Biochemist: The target is an ester cyclase from the PVC group: MSEANKALVRRYYAEAMGDLSGIGQLVTNTFVDHHMPPDLPPGPEGVRRFFKDVLGGIFSGLKIEIEFMLAEGDKVDCHFVVTVKHIGDFGDIKARGNVIHLPAISTFRIENGKLAEAWEIYDKDSLLQQMRA

The starting nanobody, numbered sequentially, is: QVQLVESGGGLVQAGASLRLSCAASGSVSDDIVREQGWYRQAPGKQRELVAAISSKNGRRNYADSVKGRFTISRDRAKNMVYLQMNSLKPEDTAVYYCNFLFSFFDVGVGSWGQGTQVTVSS

Computed backbone of the complex, before any changes:
């Protein structure tokens, strides 16, 4: 159970770095990430739009490197580092091609063998400082 | 870089109406715009919210001092935001600023215009 739940999270991030064609097998139709834009649809469509359109409009070269995971019950905590190149303007911040390295933690809730819910923690000030550099 | 340009300000008598317009230039994606609004700043005062419209549900928010007199609207296709200002009072005298709030995840960054002066004489 714990190893299967961790494997789901690994596959989720592998899909995020790829074309997201397999995401429908990994997340529930009601999947919600509480930190994604709230106007995205739930489930696989929301995930695809987030990575492809939202992030893809601002960043390129998404690389996710998992440092470690902890699993208990229906939850998985994943500690990872995101690396992206800043390629699209974001409000008053002009893109200058900066490479951003951002440590983050995601918590996932698993339901019936799929990811159902997610939470995110990361340093917003560091992200913005690296985007502005 | 998204640039915002306000227009429609001027000098008017109390009781008159004005319509402010805000045009956005540059690449503006609906996927990352979360809120669009008007703020104002009178001399010696802090900038304050006047009206805002949420991208998620279209809900409009107004400062108490302008409710019933001001109406915010937008044209998504043209990247335009408007403020219809009716029954203007001398207290409405301020520089009015357009603001777009951009967000991905829960990180928000604003873009502001240069402002347009509204002066209401008694």
């Amino acid at each position: 159970m714990s190893e299967a739940n961790k494997a789901l999270v690994r596959r989720y991030y592998a899909e995020a770095m790829g074309d997201l064609s397999g995401i429908g097998q990994l997340v529930t139709n009601t999947f919600v990430d509480h930190h994604m834009p709230p106007d995205l649809p739930p489930g696989p469509e929301g995930v695809r739009r987030f990575f492809k359109d939202v992030l893809g409009g601002i960043f390129s070269g998404l690389k996710i490197e998992i440092e470690f995971m902890l699993a208990e019950g229906d939850k998985v905590d994943c500690h990872f580092v995101v690396t992206v190149k800043h390629i699209g303007d974001f409000g008053d911040i002009k893109a200058r091609g900066n490479v951003i390295h951002l440590p983050a933690i995601s918590t996932f809730r698993i339901e019936n063998g799929k990811l159902a819910e997610a939470w995110e923690i990361y340093d917003k000030d560091s992200l913005l400082q690296q985007m502005r550099a | 870089q998204v640039q915002l340009v306000e227009s429609g300000g001027g000098l008017v008598q109390a009781g008159a109406s004005l319509r402010l317009s805000c045009a956005a230039s540059g690449s503006v994606s609906d996927d990352i715009v979360r809120e669009q609004g008007w703020y104002r700043q009178a001399p010696g005062k802090q900038r304050e919210l006047v009206a805002a419209i949420s991208s998620k549900n279209g809900r409009r928010n107004y400062a108490d001092s302008v409710k019933g007199r001001f109406t915010i609207s937008r044209d998504r296709a043209k990247n335009m935001v408007y403020l219809q200002m009716n029954s203007l009072k001398p207290e409405d005298t301020a520089v009015y600023y357009c603001n777009f709030l951009f967000s991905f995840f829960d990180v928000g960054v604003g873009s502001w215009g240069q402002g347009t002066q509204v002066t209401v004489s008694s």

Structural biologist: Every structure and outcome here reflects a computed view of the interface rather than a laboratory measurement.

Biochemist: How does the nanobody mutation Phe105→Met affect the bound state?

Structural biologist: It is predicted to stabilise it, so this becomes the reference. Like phenylalanine, this CDR3 methionine contacts target His35, Met36, Phe50, Glu120 and Tyr122. Its backbone gains hydrogen bonds with His35 and Tyr122, while binder Asp106 loses one to each. A flexible side chain may let the loop settle better.

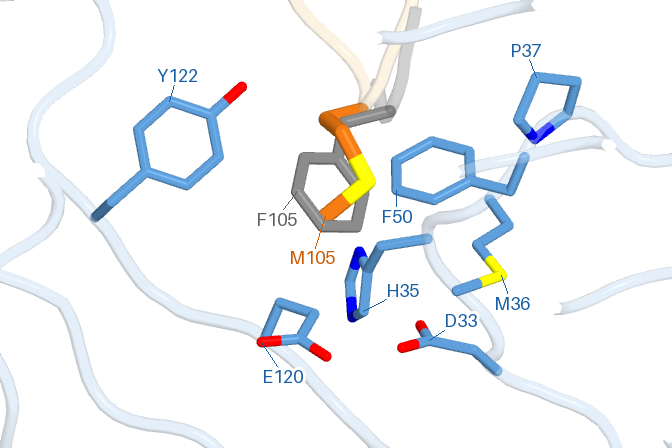
Phe105→Met near target His35, Phe50 and Tyr122, with the old side chain gray, the new orange and the target blue. Here and below, any dashes link polar atoms that lie close in one sampled model; only those that persist from model to model count as bonds in the text.

Biochemist: Does the Val109→Ala variant hold on more tightly?

Structural biologist: Seemingly not; its predicted grip loosens greatly. The CDR3 valine rests on target Phe90 and Ile93, and alanine probably offers them too little hydrophobic surface. The variant has no reliable pose to confirm that.

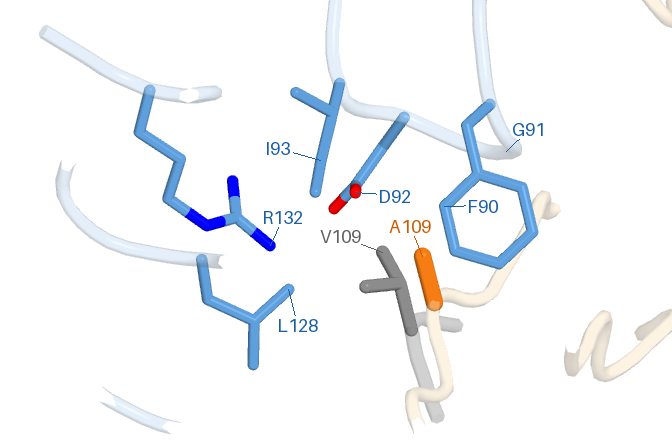
Val109→Ala beside target Phe90 and Ile93.

Biochemist: Would Phe102→Leu be a gain or a loss?

Structural biologist: A predicted loss. This CDR3 ring covers target Phe90 and Gly91, whereas leucine reaches only Phe90. Binder Gln1 also loses its hydrogen bond to target Asp89, suggesting a weaker hold on that loop.

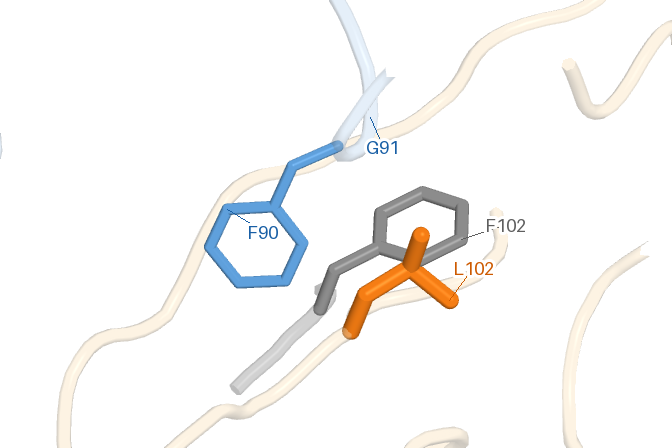
Phe102→Leu beside target Phe90 and Gly91.

Biochemist: What does Ser29→Asn + Val33→Leu + Ser103→Glu + Val107→Ile do to the bound state?

Structural biologist: It stabilises it greatly in the prediction, and all four carry forward. In CDR3, Ile107 keeps valine's contacts with target Tyr122, Lys124 and Leu128, and its extra carbon brings Phe90 within reach. Glu103, like serine, only grazes Phe90. In CDR1, Asn29 now brushes target Gly57, position 33 still makes no lasting contact, and Asp31 loses its salt bridge to target Arg49. Fuller packing at 107 is a plausible cause, but no mutation is isolated.

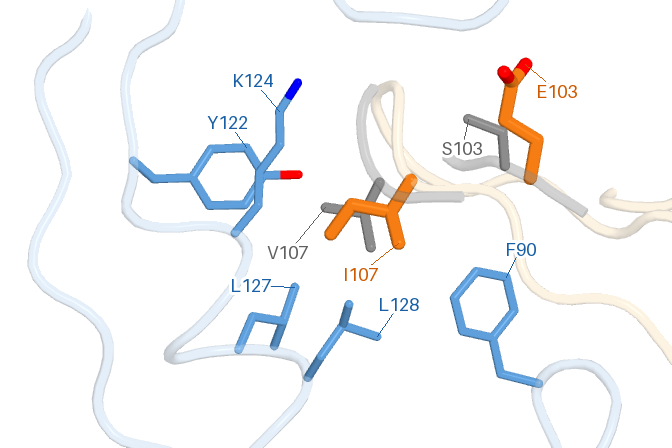
Val107→Ile and Ser103→Glu near target Phe90, Tyr122 and Leu128.

Biochemist: Does Asn29→Asp + Ile32→Pro + Phe102→Leu + Phe104→Leu tighten the grip?

Structural biologist: No, the modelled grip is far looser. Binder Phe104, in CDR3, fills a hydrophobic pocket of target Phe50, Val54, Leu55, Ile58, Phe59, Phe90 and Leu127; leucine retains only Ile58, Phe59 and Phe90. In CDR1, Pro32 gives up target Ile58 and Phe90 while gaining Pro37, and Asp29 leaves Gly57. Leu102 again misses Gly91. The underfilled pocket is a likely contributor.

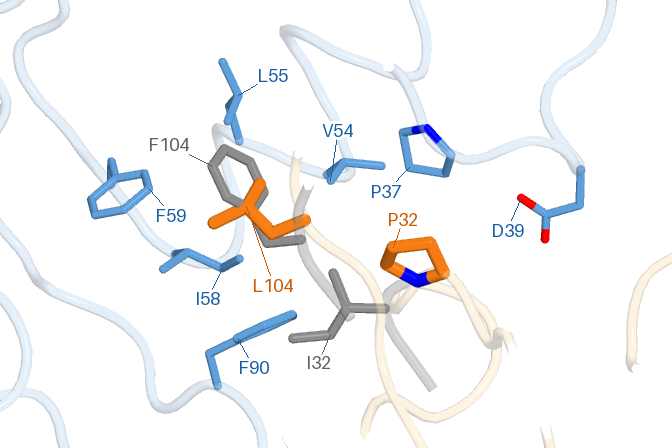
Phe104→Leu and Ile32→Pro near target Val54, Ile58, Phe59 and Phe90.

Biochemist: Is Asp31→Tyr + Phe104→Leu + Val109→Ala a gain or a loss?

Structural biologist: A large predicted loss, with a shifted pose. Tyr31 removes a negative charge near target Asp53, hydrogen-bonds to Arg49 and touches Leu40 and Val54. But Leu104 keeps only target Leu55 and Phe90, and Ala109 loses Gly91, though it still meets Phe90 and Ile93. Shrinking two hydrophobic side chains may outweigh anything the tyrosine offers.

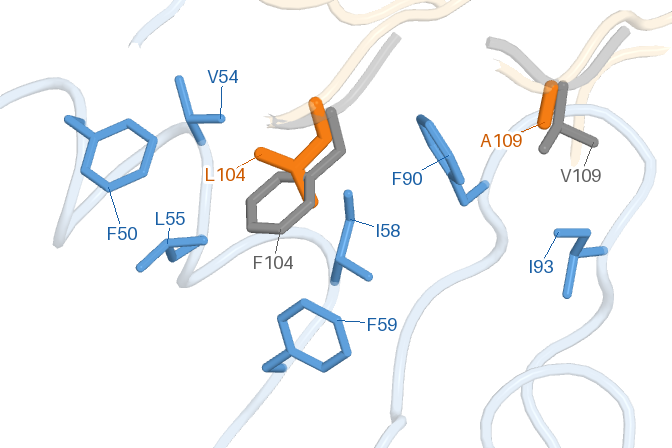
Phe104→Leu and Val109→Ala near target Leu55, Phe90 and Ile93.

Biochemist: How does the bound state respond to Ile32→Tyr + Lys56→Arg + Ile107→Glu?

Structural biologist: It is strongly destabilised in the prediction. Tyr32 adds hydrogen bonds to the backbone of target Asp53 and Val54, and Arg56, in CDR2, adds target Pro38 to lysine's contact with Asp39. Glu107 hydrogen-bonds to target Tyr122 but loses Phe90 and Leu128. Placing a carboxylate in largely hydrophobic surroundings may cost more than those bonds repay.

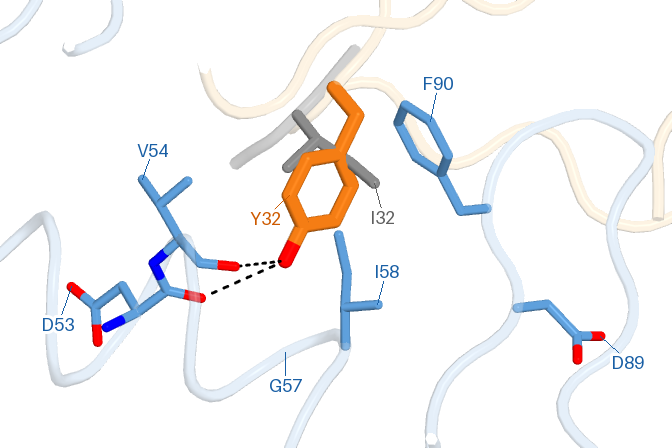
Ile32→Tyr near target Asp53, Val54 and Ile58.

Biochemist: Does Arg34→Ile + Lys56→His + Phe102→Asn hold the target more tightly?

Structural biologist: Seemingly yes, by the prediction, and it becomes the reference. Asn102 keeps both target Phe90 and Gly91 and hydrogen-bonds to the Gly91 backbone. His56 adds a hydrogen bond to target Asp39, and framework Trp112 gains a backbone bond to target Asp92. Ile34, in CDR1, gives up arginine's contact with target Pro37. Polar groups appear to suit these target loops, though the credit cannot be divided.

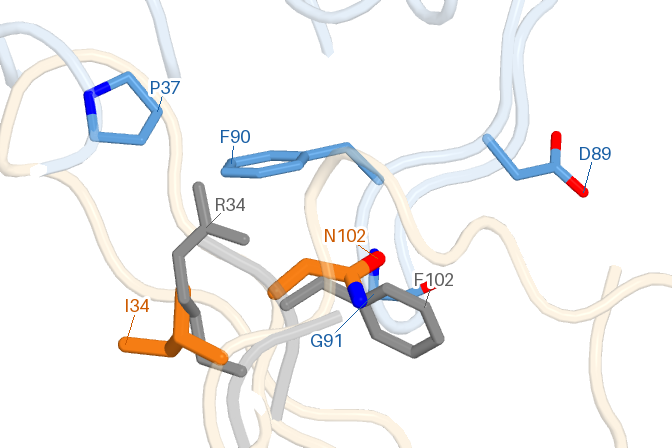
Phe102→Asn and Arg34→Ile near target Pro37, Phe90 and Gly91.

Biochemist: Would Phe104→Tyr count as a gain or a loss?

Structural biologist: A large predicted loss, leaving no dependable pose. The only addition is a hydroxyl, but the ring's pocket is tightly lined with hydrophobic side chains and probably offers it neither room nor a hydrogen-bond partner.

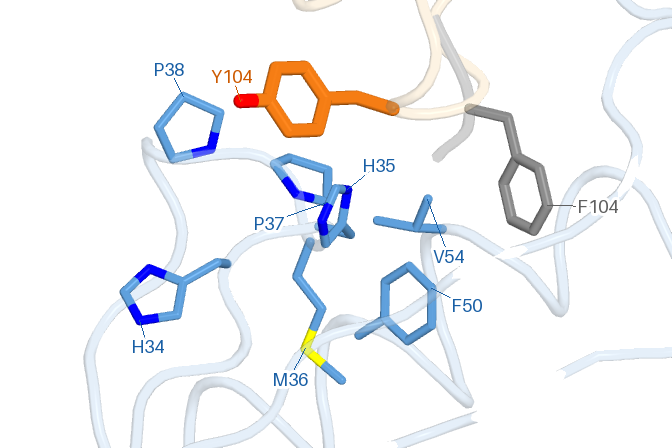
Phe104→Tyr with target His35, Phe50 and Val54.

Biochemist: What is the impact of Glu103→Met + Phe104→Ile + Ile107→Ala + Gly110→Tyr on the bound state?

Structural biologist: Severe predicted destabilisation, and the binder cannot be placed with confidence. Position 103 has little contact to lose, but the mutations at 104 and 107 shrink two hydrophobic anchors. Gly110, also in CDR3, pairs its backbone with target Asp92, which a bulky replacement might disturb. Any of these could contribute.

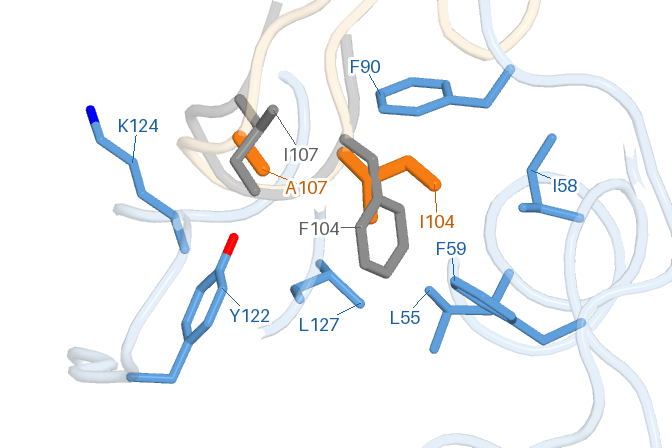
Phe104→Ile and Ile107→Ala near target Ile58, Phe90 and Leu127.

Biochemist: Is the hold tighter with Glu103→Asp + Met105→Glu + Gly110→Leu?

Structural biologist: No, it is predicted to be far weaker, with no trustworthy pose. Asp103 is a modest change, but Glu105 would put a negative charge where methionine lies against target Phe50 and Glu120. Burial and repulsion could both hurt, as could replacing the glycine.

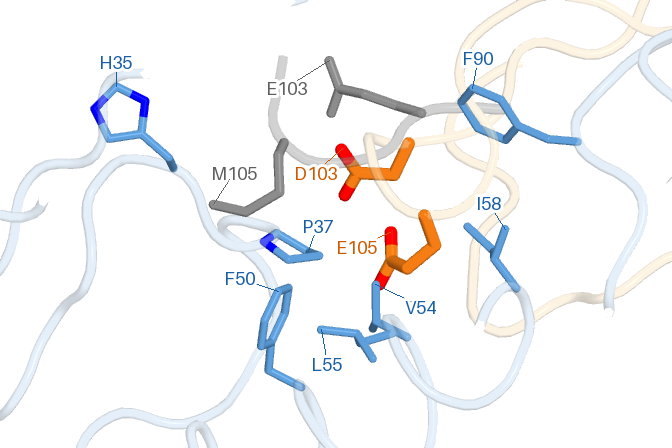
Met105→Glu and Glu103→Asp, laid onto the reference pose, near target His35, Phe50 and Phe90.

Biochemist: Is Ile32→Leu a gain or a loss?

Structural biologist: A predicted loss. Both side chains lie against target Ile58, so the contacts do not explain the difference.

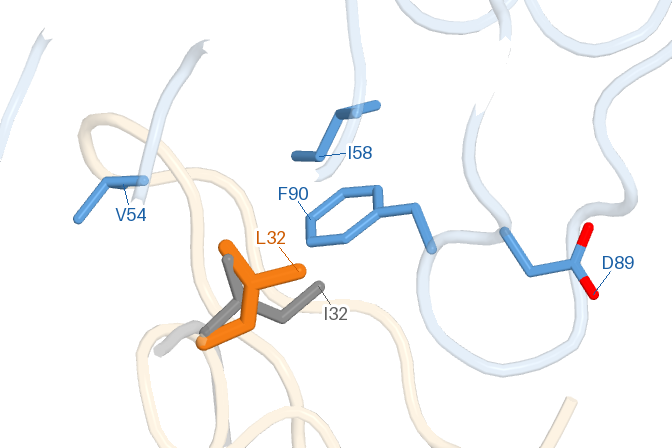
Ile32→Leu near target Val54 and Ile58.

Biochemist: How would you characterise the effect of Asn29→Lys on the bound state?

Structural biologist: Strongly destabilising in the prediction, which no longer settles on a pose. The asparagine merely brushes target Gly57, too slight a contact to account for this.

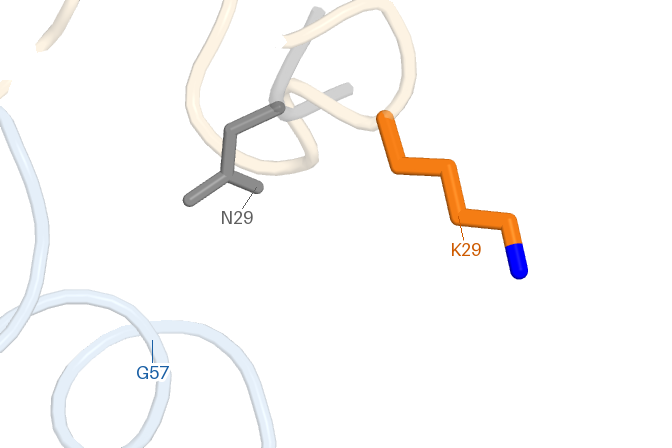
Asn29→Lys, laid onto the reference pose, beside target Gly57.

Biochemist: Does Phe104→Leu + Val109→Trp + Ser111→Leu grip more firmly?

Structural biologist: Seemingly not; the computed grip loosens sharply and the pose is uncertain. Leucine again replaces the pocket-filling ring. Tryptophan may crowd valine's place against target Phe90, Gly91 and Ile93, and Leu111, in CDR3, lacks a hydroxyl to maintain serine's bond to the Gly91 backbone.

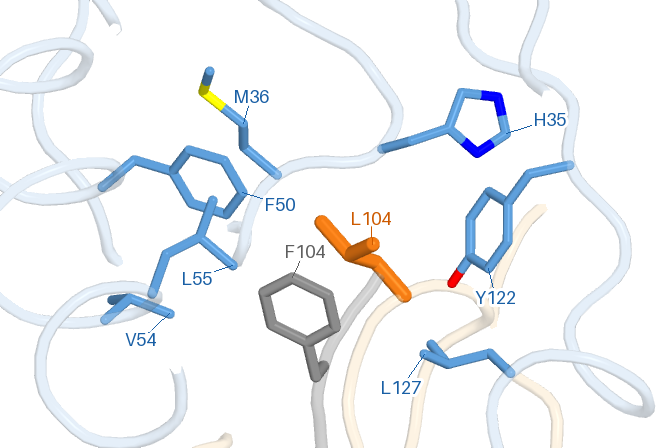
Phe104→Leu near target Phe50, Leu55 and Leu127.

Biochemist: And Glu103→Gly + Ile107→Val + Gly110→Leu, gain or loss?

Structural biologist: A large predicted loss, without a reliable pose. Valine at 107 is compatible with a bound pose in earlier rounds, though it does not reach target Phe90 there. Gly103 may loosen CDR3, and Leu110 may disrupt the pairing with target Asp92. Every variant replacing Gly110 fares badly, but each also alters Glu103, so their effects cannot be separated.

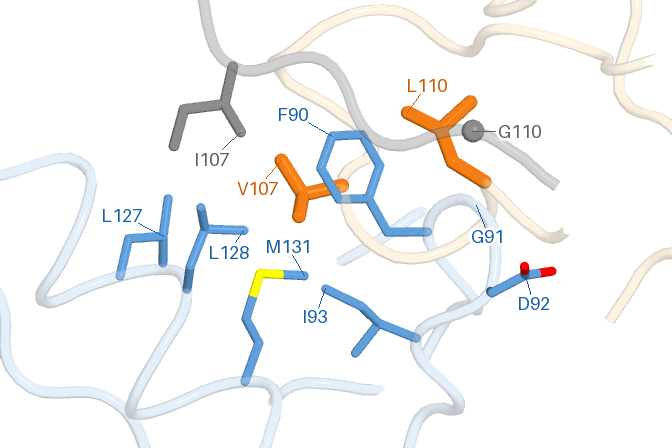
Ile107→Val and Gly110→Leu, laid onto the reference pose, near target Phe90, Asp92 and Leu128.

Biochemist: Which design is best overall?

Structural biologist: The reference from round eight, which has a confidently modelled interface and is predicted to bind far better than the start. It carries Ser29→Asn + Val33→Leu + Arg34→Ile + Lys56→His + Phe102→Asn + Ser103→Glu + Phe105→Met + Val107→Ile.

Its sequence is: QVQLVESGGGLVQAGASLRLSCAASGSVNDDILIEQGWYRQAPGKQRELVAAISSHNGRRNYADSVKGRFTISRDRAKNMVYLQMNSLKPEDTAVYYCNFLNEFMDIGVGSWGQGTQVTVSS

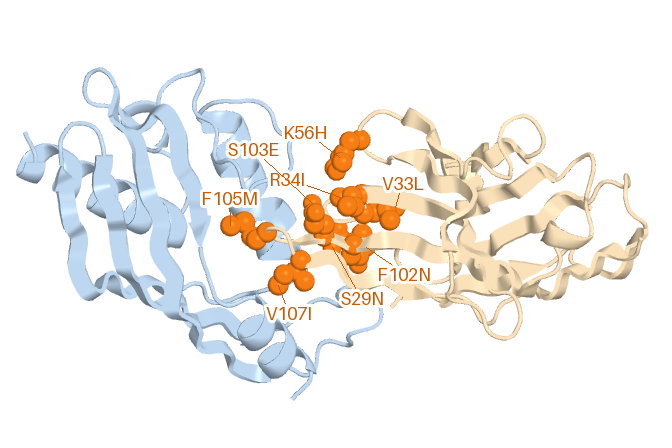
The final complex, with the target pale blue, the binder pale orange and side chains differing from the start as orange spheres.

Biochemist: What does this target want from a binder?

Structural biologist: The predictions favor a CDR3 with closely fitted hydrophobic side chains. That means binder Phe104 in the pocket around target Leu55, Ile58 and Phe90, flexible Met105 against target His35, Phe50 and Tyr122, Ile107 spanning target Phe90 and Leu128, and Val109 on target Phe90 and Ile93.

Around that core, the favored design has hydrogen bonds from binder Asn102, Gly110, Ser111 and Trp112 to target Gly91 and Asp92, from binder Asp106 to target His35, and from binder His56 to target Asp39. In CDR1, Ile32 is preferred to leucine and Asn29 to lysine, for unclear reasons.

Single mutations argue against a hydroxyl on the ring at 104, alanine at 109 and leucine at 102. With less certainty, since they appear only in combinations, the predictions also disfavor aliphatic replacements at 104, negative charges at 105 or 107, and bulky side chains at 109 to 111.